User: The target is an XRE family transcriptional regulator from Maricaulis maris: MECGLLGHQFPLQIDQHVGARLRVGRIEFCLSQEALGERFGVSFHQIQKYERGAYRISASRLFVLANALLVPVQFFFDGLDDDGPQSAGSEDTDLYRFIASSAGVTLALAFSRIGNHEIRQRVIDLVHALAKQDGL

The starting binder is a nanobody: QVQLQESGGGLVQPGGSLRLSCAASGSTISDYALGWYRQAPGKQRELVAAIALSGRIVYADSVKGRFTISRDNAKNTVYLQMNSLKPEDTAVYYCTAGDRDTLVHYWGQGTQVTVSS

Folding the sequences together gives this model.
């Protein structure tokens, strides 16, 4: 078992969630990682690491990031209490990668504009059906 | 490749109001993140108000409650209603549109707002 040197532990699921939220907040305003890095005073590589959950974001940095994105700090934790960090495995990694992609964010934003529960469910059902078909 | 043209700036007394308009051409604004930035002499450009791709609206703390961003997709125009203006609001105001696919931001030429007695 790796006890881990400082900064060499695998990312926690919470850090991954916060990173995914950071990416959503950035893309909602069409900011590149470079643009956010300039605003925050770090390299775009460091923004990438935050978004992937590879680096922990200190509370003070998270507050500054919230201000830079004009969101409350709670924004970074929205959705975390649903089943919490108990999710595991490579499926979570693939999900976070999709959420972090332009396609993933675009799909999520489009879906969120649907207010009717029945329509949302029909869209979900359609996606499931297409996924089975594509798996052939 | 959207082009943006601001209008509505000018000189106004403290406590007054102005409405800025930003007419877009070349693309529809419904597919963009929209914003207003301002830059006072000798200062860095700062975000004033924005409409995210999701439709979420945000304001800088310094203007919250006084300024209102809105859009009219039929006129392809974004607006900034500025009420209770203060001398600190004096700046060049820029309209922006961010492309969802490329993340490129397009900027207008800017319009001067001066709040002085």
């Amino acid at each position: 078992m790796e006890c881990g040197l400082l900064g060499h532990q695998f990312p926690l699921q919470i850090d991954q969630h916060v990173g995914a939220r950071l990416r959503v907040g950035r893309i909602e305003f069409c900011l590149s990682q470079e643009a956010l890095g300039e605003r925050f005073g770090v390299s775009f590589h460091q923004i990438q690491k935050y978004e992937r959950g590879a680096y922990r974001i200190s509370a003070s940095r998270l507050f500054v990031l919230a201000n830079a994105l004009l969101v409350p700090v709670q924004f970074f934790f929205d959705g975390l209490d649903d089943d919490g960090p108990q999710s595991a495995g490579s499926e979570d990694t693939d999900l976070y990668r999709f959420i972090a992609s332009s396609a993933g964010v675009t799909l999520a934003l489009a879906f969120s504009r649907i207010g009717n529960h029945e329509i949302r469910q029909r869209v979900i059902d359609l996606v499931h059906a297409l996924a089975k078909q594509d798996g052939l | 490749q959207v082009q943006l043209q601001e209008s509505g700036g000018g000189l106004v007394q403290p406590g007054g109001s102005l409405r800025l308009s930003c007419a877009a051409s070349g693309s529809t604004i419904s597919d963009y993140a929209l914003g207003w930035y301002r830059q006072a002499p000798g200062k860095q450009r700062e975000l004033v108000a924005a409409i995210a791709l999701s439709g979420r609206i945000v304001y800088a703390d310094s203007v919250k409650g006084r300024f209102t961003i809105s859009r009219d997709n039929a006129k392809n125009t974004v607006y900034l209603q500025m009420n209770s203006l203060k001398p600190e609001d004096t700046a060049v105001y820029y309209c922006t549109a961010g492309d969802r696919d490329t993340l490129v931001h397009y900027w207008g030429q800017g319009t001067q707002v001066t709040v002085s007695s």

How does it sit, with each chain numbered sequentially?

Reply: All structures and outcomes here are model predictions, so experiments might disagree. The binder gathers around target E28, F29 and C30, where a helix runs into a loop. Its CDR2 covers F29, pairs R56 with target E28 and reaches target L70. Binder A33, L103 and H105 meet C30, while binder R100 lies near the like-charged target R113.

User: Does A to S at position 52 compromise recognition of the target?

Reply: A52, in CDR2, rests against target E28 and F29. Predicted recognition is essentially unaffected, so the start remains the working design. Serine keeps both contacts and hydrogen bonds to E28, perhaps only replacing a bond to water.

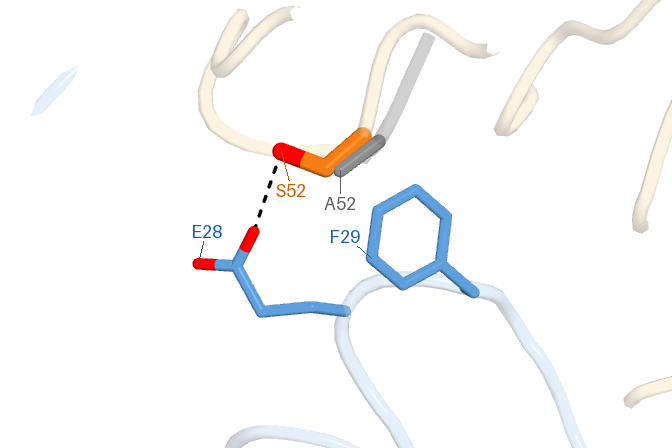
A to S at 52 beside target E28 and F29, with the old side chain gray, the new orange and target residues blue. The close-ups each come from a single predicted structure, whose polar contacts are dashed; the discussion ignores those that don't recur across predictions.

User: Do L to I at 53, R to K at 56 and V to R at 58 improve complementarity?

Reply: In CDR2, L53 touches target E28, C30 and L109, R56 meets E28 and F29, and V58 touches F29 and L70. Predicted binding improves, and all three swaps are kept. The pose shifts: I53 loses target L109, K56 and R58 form salt bridges with target D92, and R58 lies along target F29, L70 and V71. Arginine's reach may help, though its contribution isn't isolated.

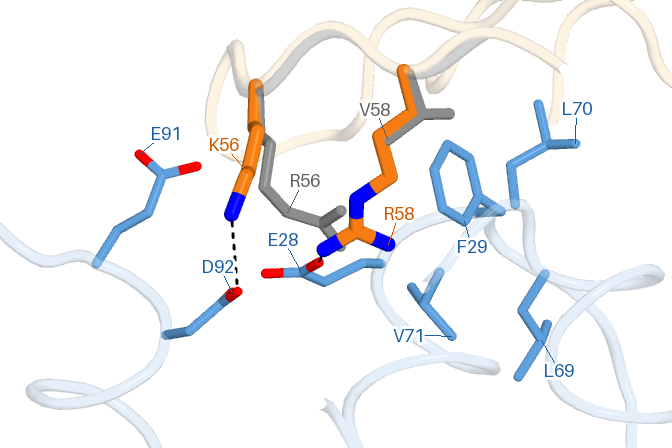
V to R at 58 and R to K at 56 near target F29, L70, V71 and D92, with the old binder overlaid on the new pose.

User: Does A to G at 33 with I to T at 57 retain, exceed or fall short of the working design's binding?

Reply: A33, in CDR1, contacts target F29 and C30, while I57 has no lasting contact. The variant exceeds it in predicted binding and carries forward. Both new residues only graze the target, but K56 now meets target E28 and F29, and R58 trades target D92 for the backbone of G25. Binder I53 loses its backbone bond to E28. Smaller side chains may let the loops resettle.

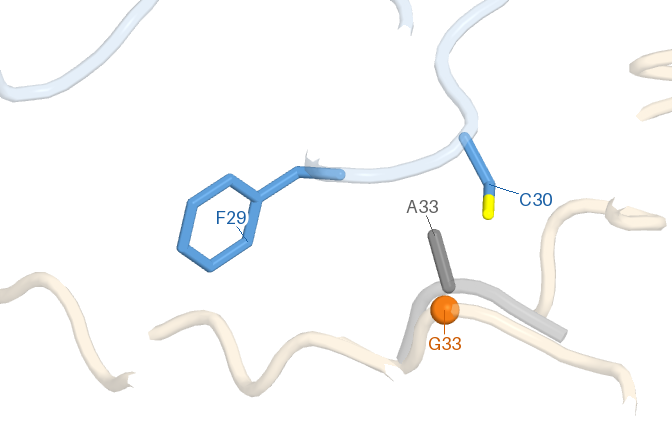
A to G at 33 beside target F29 and C30, with the old binder overlaid on the new pose.

User: Would R to I at 58 with H to L at 105 be preferred?

Reply: R58 bonds to the backbone of target G25 and L69, pairs with E28 and lies against F29, L70 and V71. H105, in CDR3, touches target L31 and A35. Neither design is predicted to bind better, so the working design stays. In a different pose, I58 meets target F29, L31 and R39, and L105 meets target I27, C30 and S32. Nonpolar contact may offset the lost polar bonds.

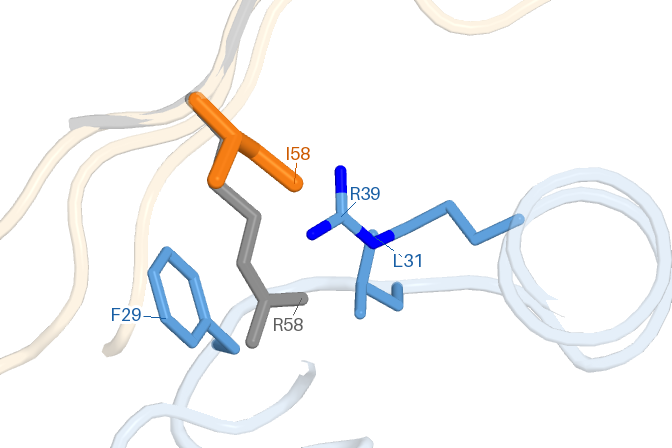
R to I at 58 near target F29, L31 and R39, with the old binder overlaid on the new pose.

User: Do G to Y at 33 and L to S at 103 compromise recognition?

Reply: G33 skims target F29 and C30, and L103, in CDR3, touches target C30 and S32. Predicted recognition is severely compromised, and both swaps are dropped. No reliable pose emerges. Tyrosine may crowd the interface, but either swap could be responsible.

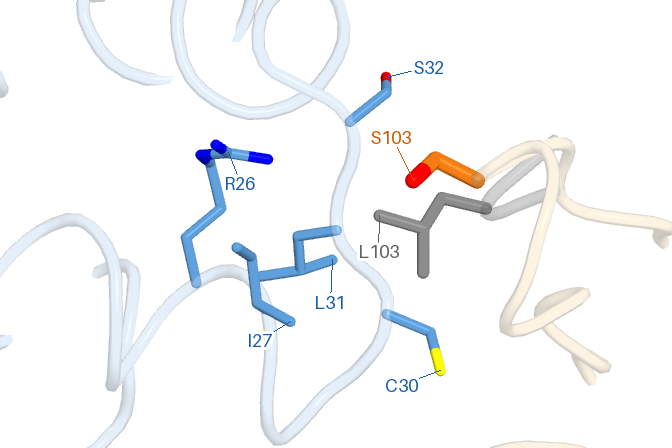
L to S at 103 near target C30 and S32.

User: Do R to L at 100 and L to W at 103 improve complementarity?

Reply: R100 brushes target C30 and R113, while L103 sits against C30 and S32. Modelled binding worsens greatly, so neither is kept. The pose is uncertain, though tryptophan's bulk might outweigh any relief of charge repulsion.

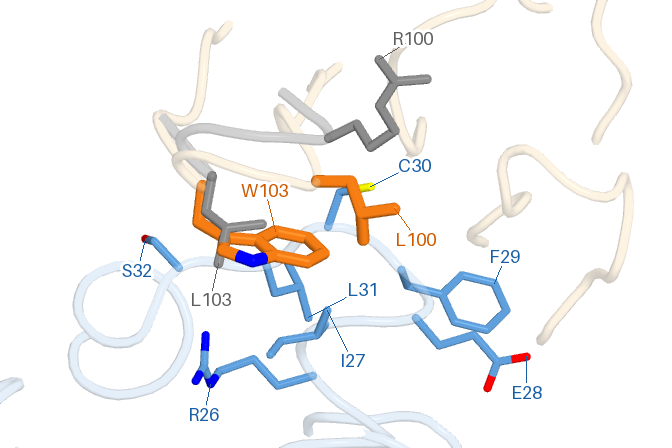
R to L at 100 and L to W at 103, overlaid on the earlier pose near target C30 and S32.

User: How does binding compare with A to F at 52, I to F at 53 and L to G at 103?

Reply: A52 touches target F29, I53 target C30, and L103 target C30 and S32. Predicted binding falls far short, and the working design stands. With no dependable pose, crowding in CDR2 and a floppier CDR3 are only possibilities.

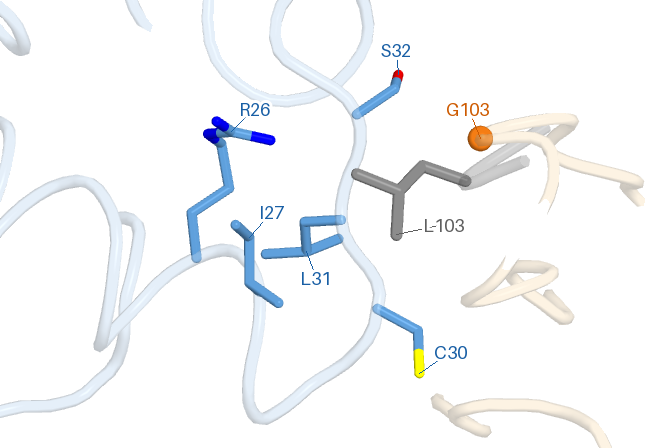
L to G at 103, overlaid on the earlier pose near target C30 and S32.

User: Would R to Y at 58 with D to S at 99 be preferred?

Reply: R58 holds its network around target E28 and L69, and D99, in CDR3, grazes target C30. No, the working design is expected to bind far better and stays. The variant cannot be placed confidently. Tyrosine can't form arginine's salt bridge, which may contribute.

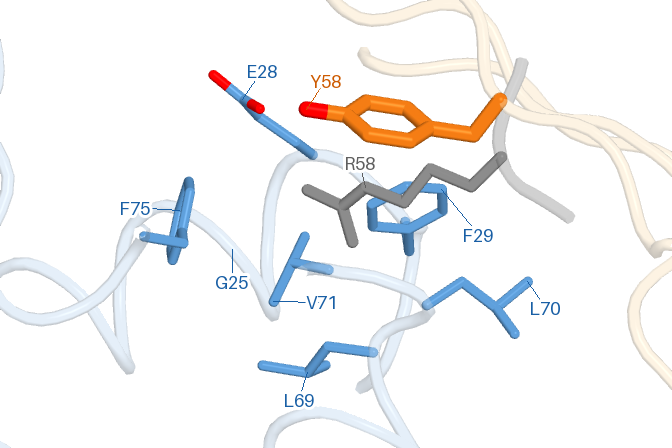
R to Y at 58 near target G25, E28, F29 and L69.

User: Does L to V at 103 compromise recognition?

Reply: L103 still rests on target C30 and S32. No, predicted recognition improves, and valine is kept. V103 makes no lasting contact, but neighbouring T102 now hydrogen bonds to target R26 and touches I27 and C30. The shorter, branched side chain may let CDR3 present its neighbour better.

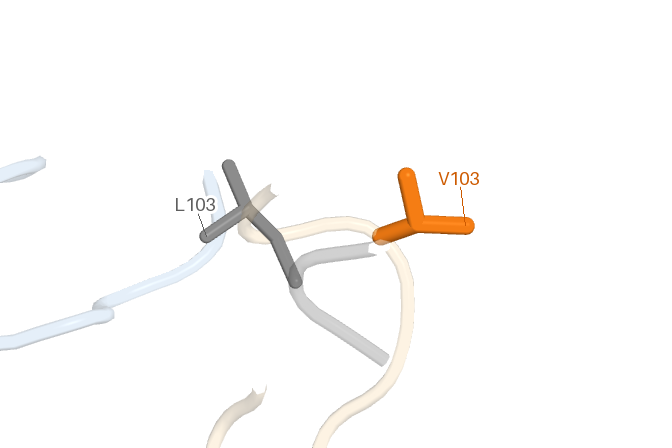
L to V at 103, with the old binder overlaid on the new pose and no target residue near enough to draw.

User: Do Y to M at 59 and G to M at 98 improve complementarity?

Reply: Y59, in CDR2, lightly touches target L70, and G98, in CDR3, skims target C30. Computed binding worsens sharply, so both are discarded. No trustworthy pose results. Position 98 may lack room for a side chain, but this round doesn't separate the swaps.

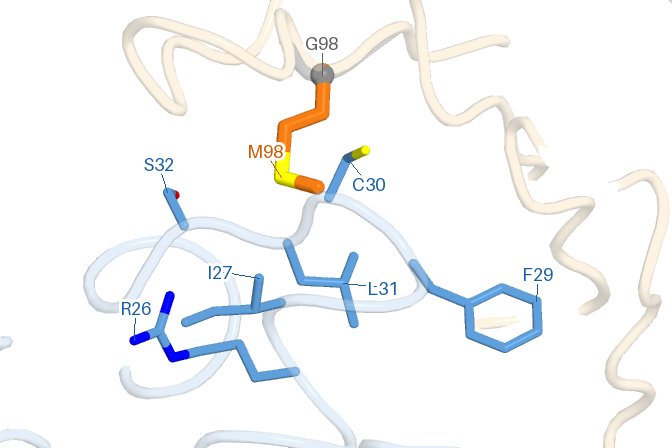
G to M at 98, overlaid on the earlier pose near target F29 and C30.

User: Does T to D at 102 retain, exceed or fall short of current binding?

Reply: T102 bonds to target R26 and contacts I27, C30 and L31. The variant falls short in the predictions, so threonine stays. Aspartate holds no steady contact, perhaps because its charge favors water over this partly nonpolar patch in this version of the loop.

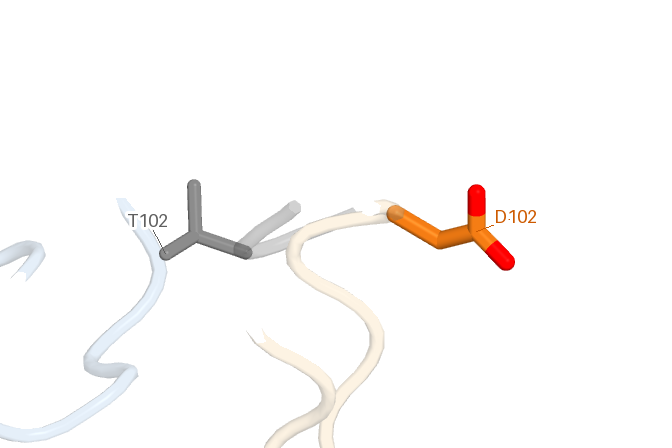
T to D at 102, with the old binder overlaid on the new pose and no target residue near enough to draw.

User: Would R to L at 58 with G to D at 98 be preferred?

Reply: R58 links target G25, E28 and L69, and G98 brushes target C30. No, the working design is predicted to bind far better and remains. The pose is unresolved, so lost polar bonds and a crowded aspartate are both plausible causes.

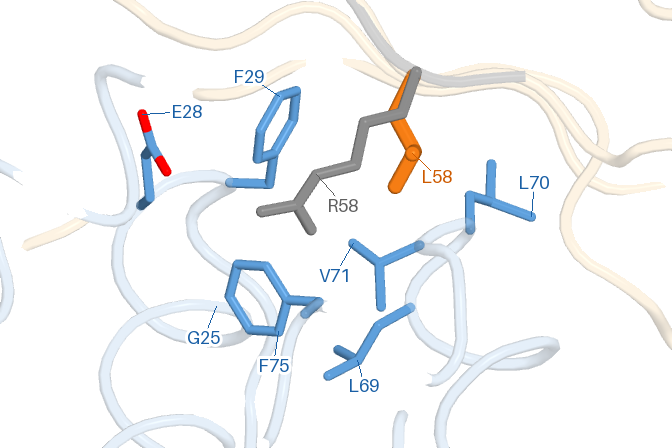
R to L at 58, overlaid on the earlier pose near target G25, E28 and L69.

User: Do T to D at 102 and V to E at 104 together compromise recognition?

Reply: T102 engages target R26, I27, C30 and L31, while V104 has no stable contact. No, predicted recognition improves, and both carry forward. D102 forms a salt bridge with R26, framework Y37 reaches target A35, and framework Q44 reaches target E38 and R39. Since aspartate alone fares worse, E104 makes the difference here. It has no steady contact itself, so the contacts don't explain how.

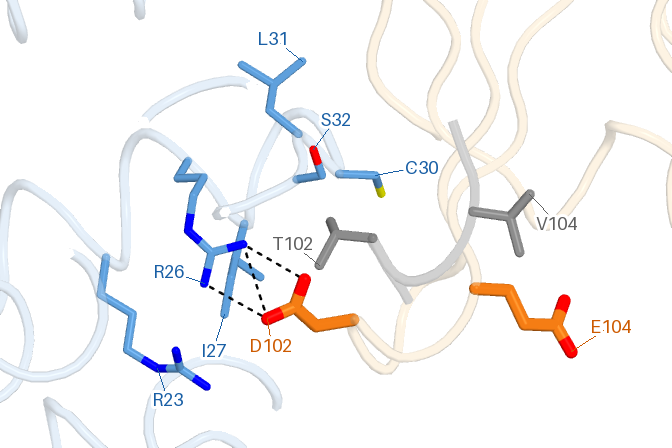
T to D at 102 and V to E at 104 near target R23, R26 and I27.

User: Does R to D at 58 improve complementarity?

Reply: R58 still bonds to target G25, E28 and L69 and lies across F29, L70 and V71. Predicted binding worsens greatly, and arginine stays. No reliable pose emerges. Aspartate is probably too short for those contacts and repelled by E28.

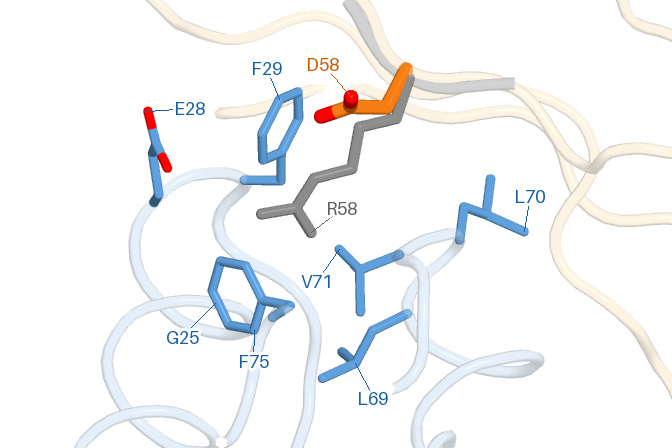
R to D at 58, overlaid on the earlier pose near target G25, E28 and L69.

User: Do I to R at 51 and A to D at 52 retain, exceed or fall short of current binding?

Reply: In CDR2, I51 grazes target F29 and A52 sits against it. Modelled binding falls far short, so neither is adopted. The pose is uncertain, but burying charge beside that aromatic ring is likely costly.

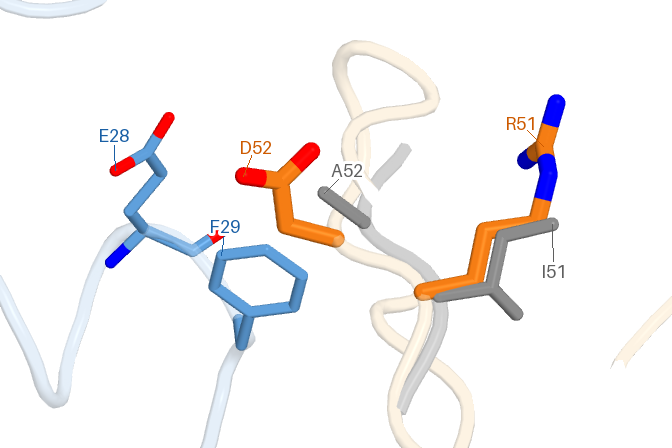
I to R at 51 and A to D at 52, overlaid on the earlier pose near target E28 and F29.

User: Would R to N at 58 with D to G at 99 be preferred?

Reply: R58 spans target G25, E28 and L69, while D99 skims target C30. No, the working design is predicted to bind far better and is kept. The variant has no convincing pose. Asparagine's lack of reach and charge may matter, as may glycine's flexibility.

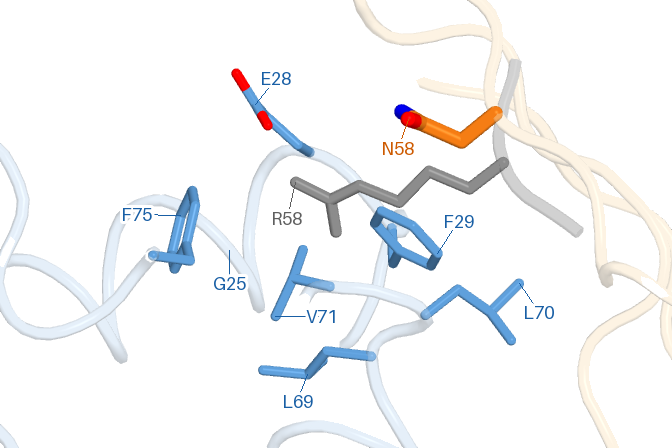
R to N at 58 near target G25, E28 and L69.

User: Which design is best overall, and what does this target want?

Reply: This one, predicted to bind far better than the start and with a confidently modelled interface: QVQLQESGGGLVQPGGSLRLSCAASGSTISDYGLGWYRQAPGKQRELVAAIAISGKTRYADSVKGRFTISRDNAKNTVYLQMNSLKPEDTAVYYCTAGDRDDVEHYWGQGTQVTVSS

It carries G33, I53, K56, T57, R58, D102, V103 and E104.

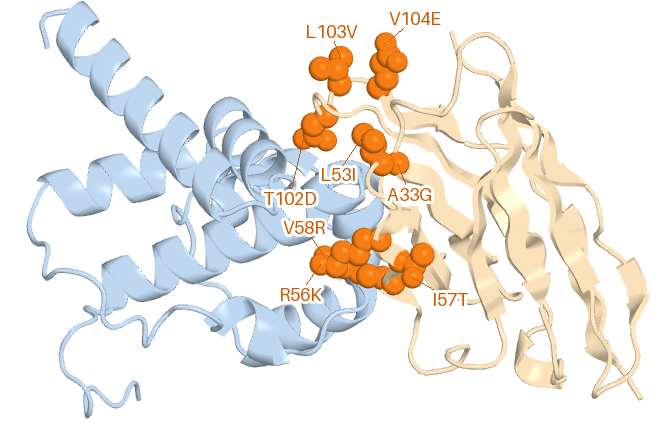
The final complex, with the target pale blue, the binder pale orange and side chains changed from the start as orange spheres.

The predictions favor a long, positive side chain at binder position 58, where arginine pairs with target E28, bonds to the backbone of G25 and L69, and covers F29, L70 and V71. Binder K56 also pairs with E28, while small, nonpolar A50 and A52 sit against F29 and I53 covers target C30. In CDR3, they favor valine at 103, and aspartate at 102 facing target R26 when binder E104 accompanies it. The framework extends the interface to target A35, E38 and R39.

They disfavor aspartate at 58, and at 102 on its own. Bulk at 33, bulk or charge at 52, side chains at 98, and serine, glycine or tryptophan at 103 also look risky, though each appears only alongside other swaps.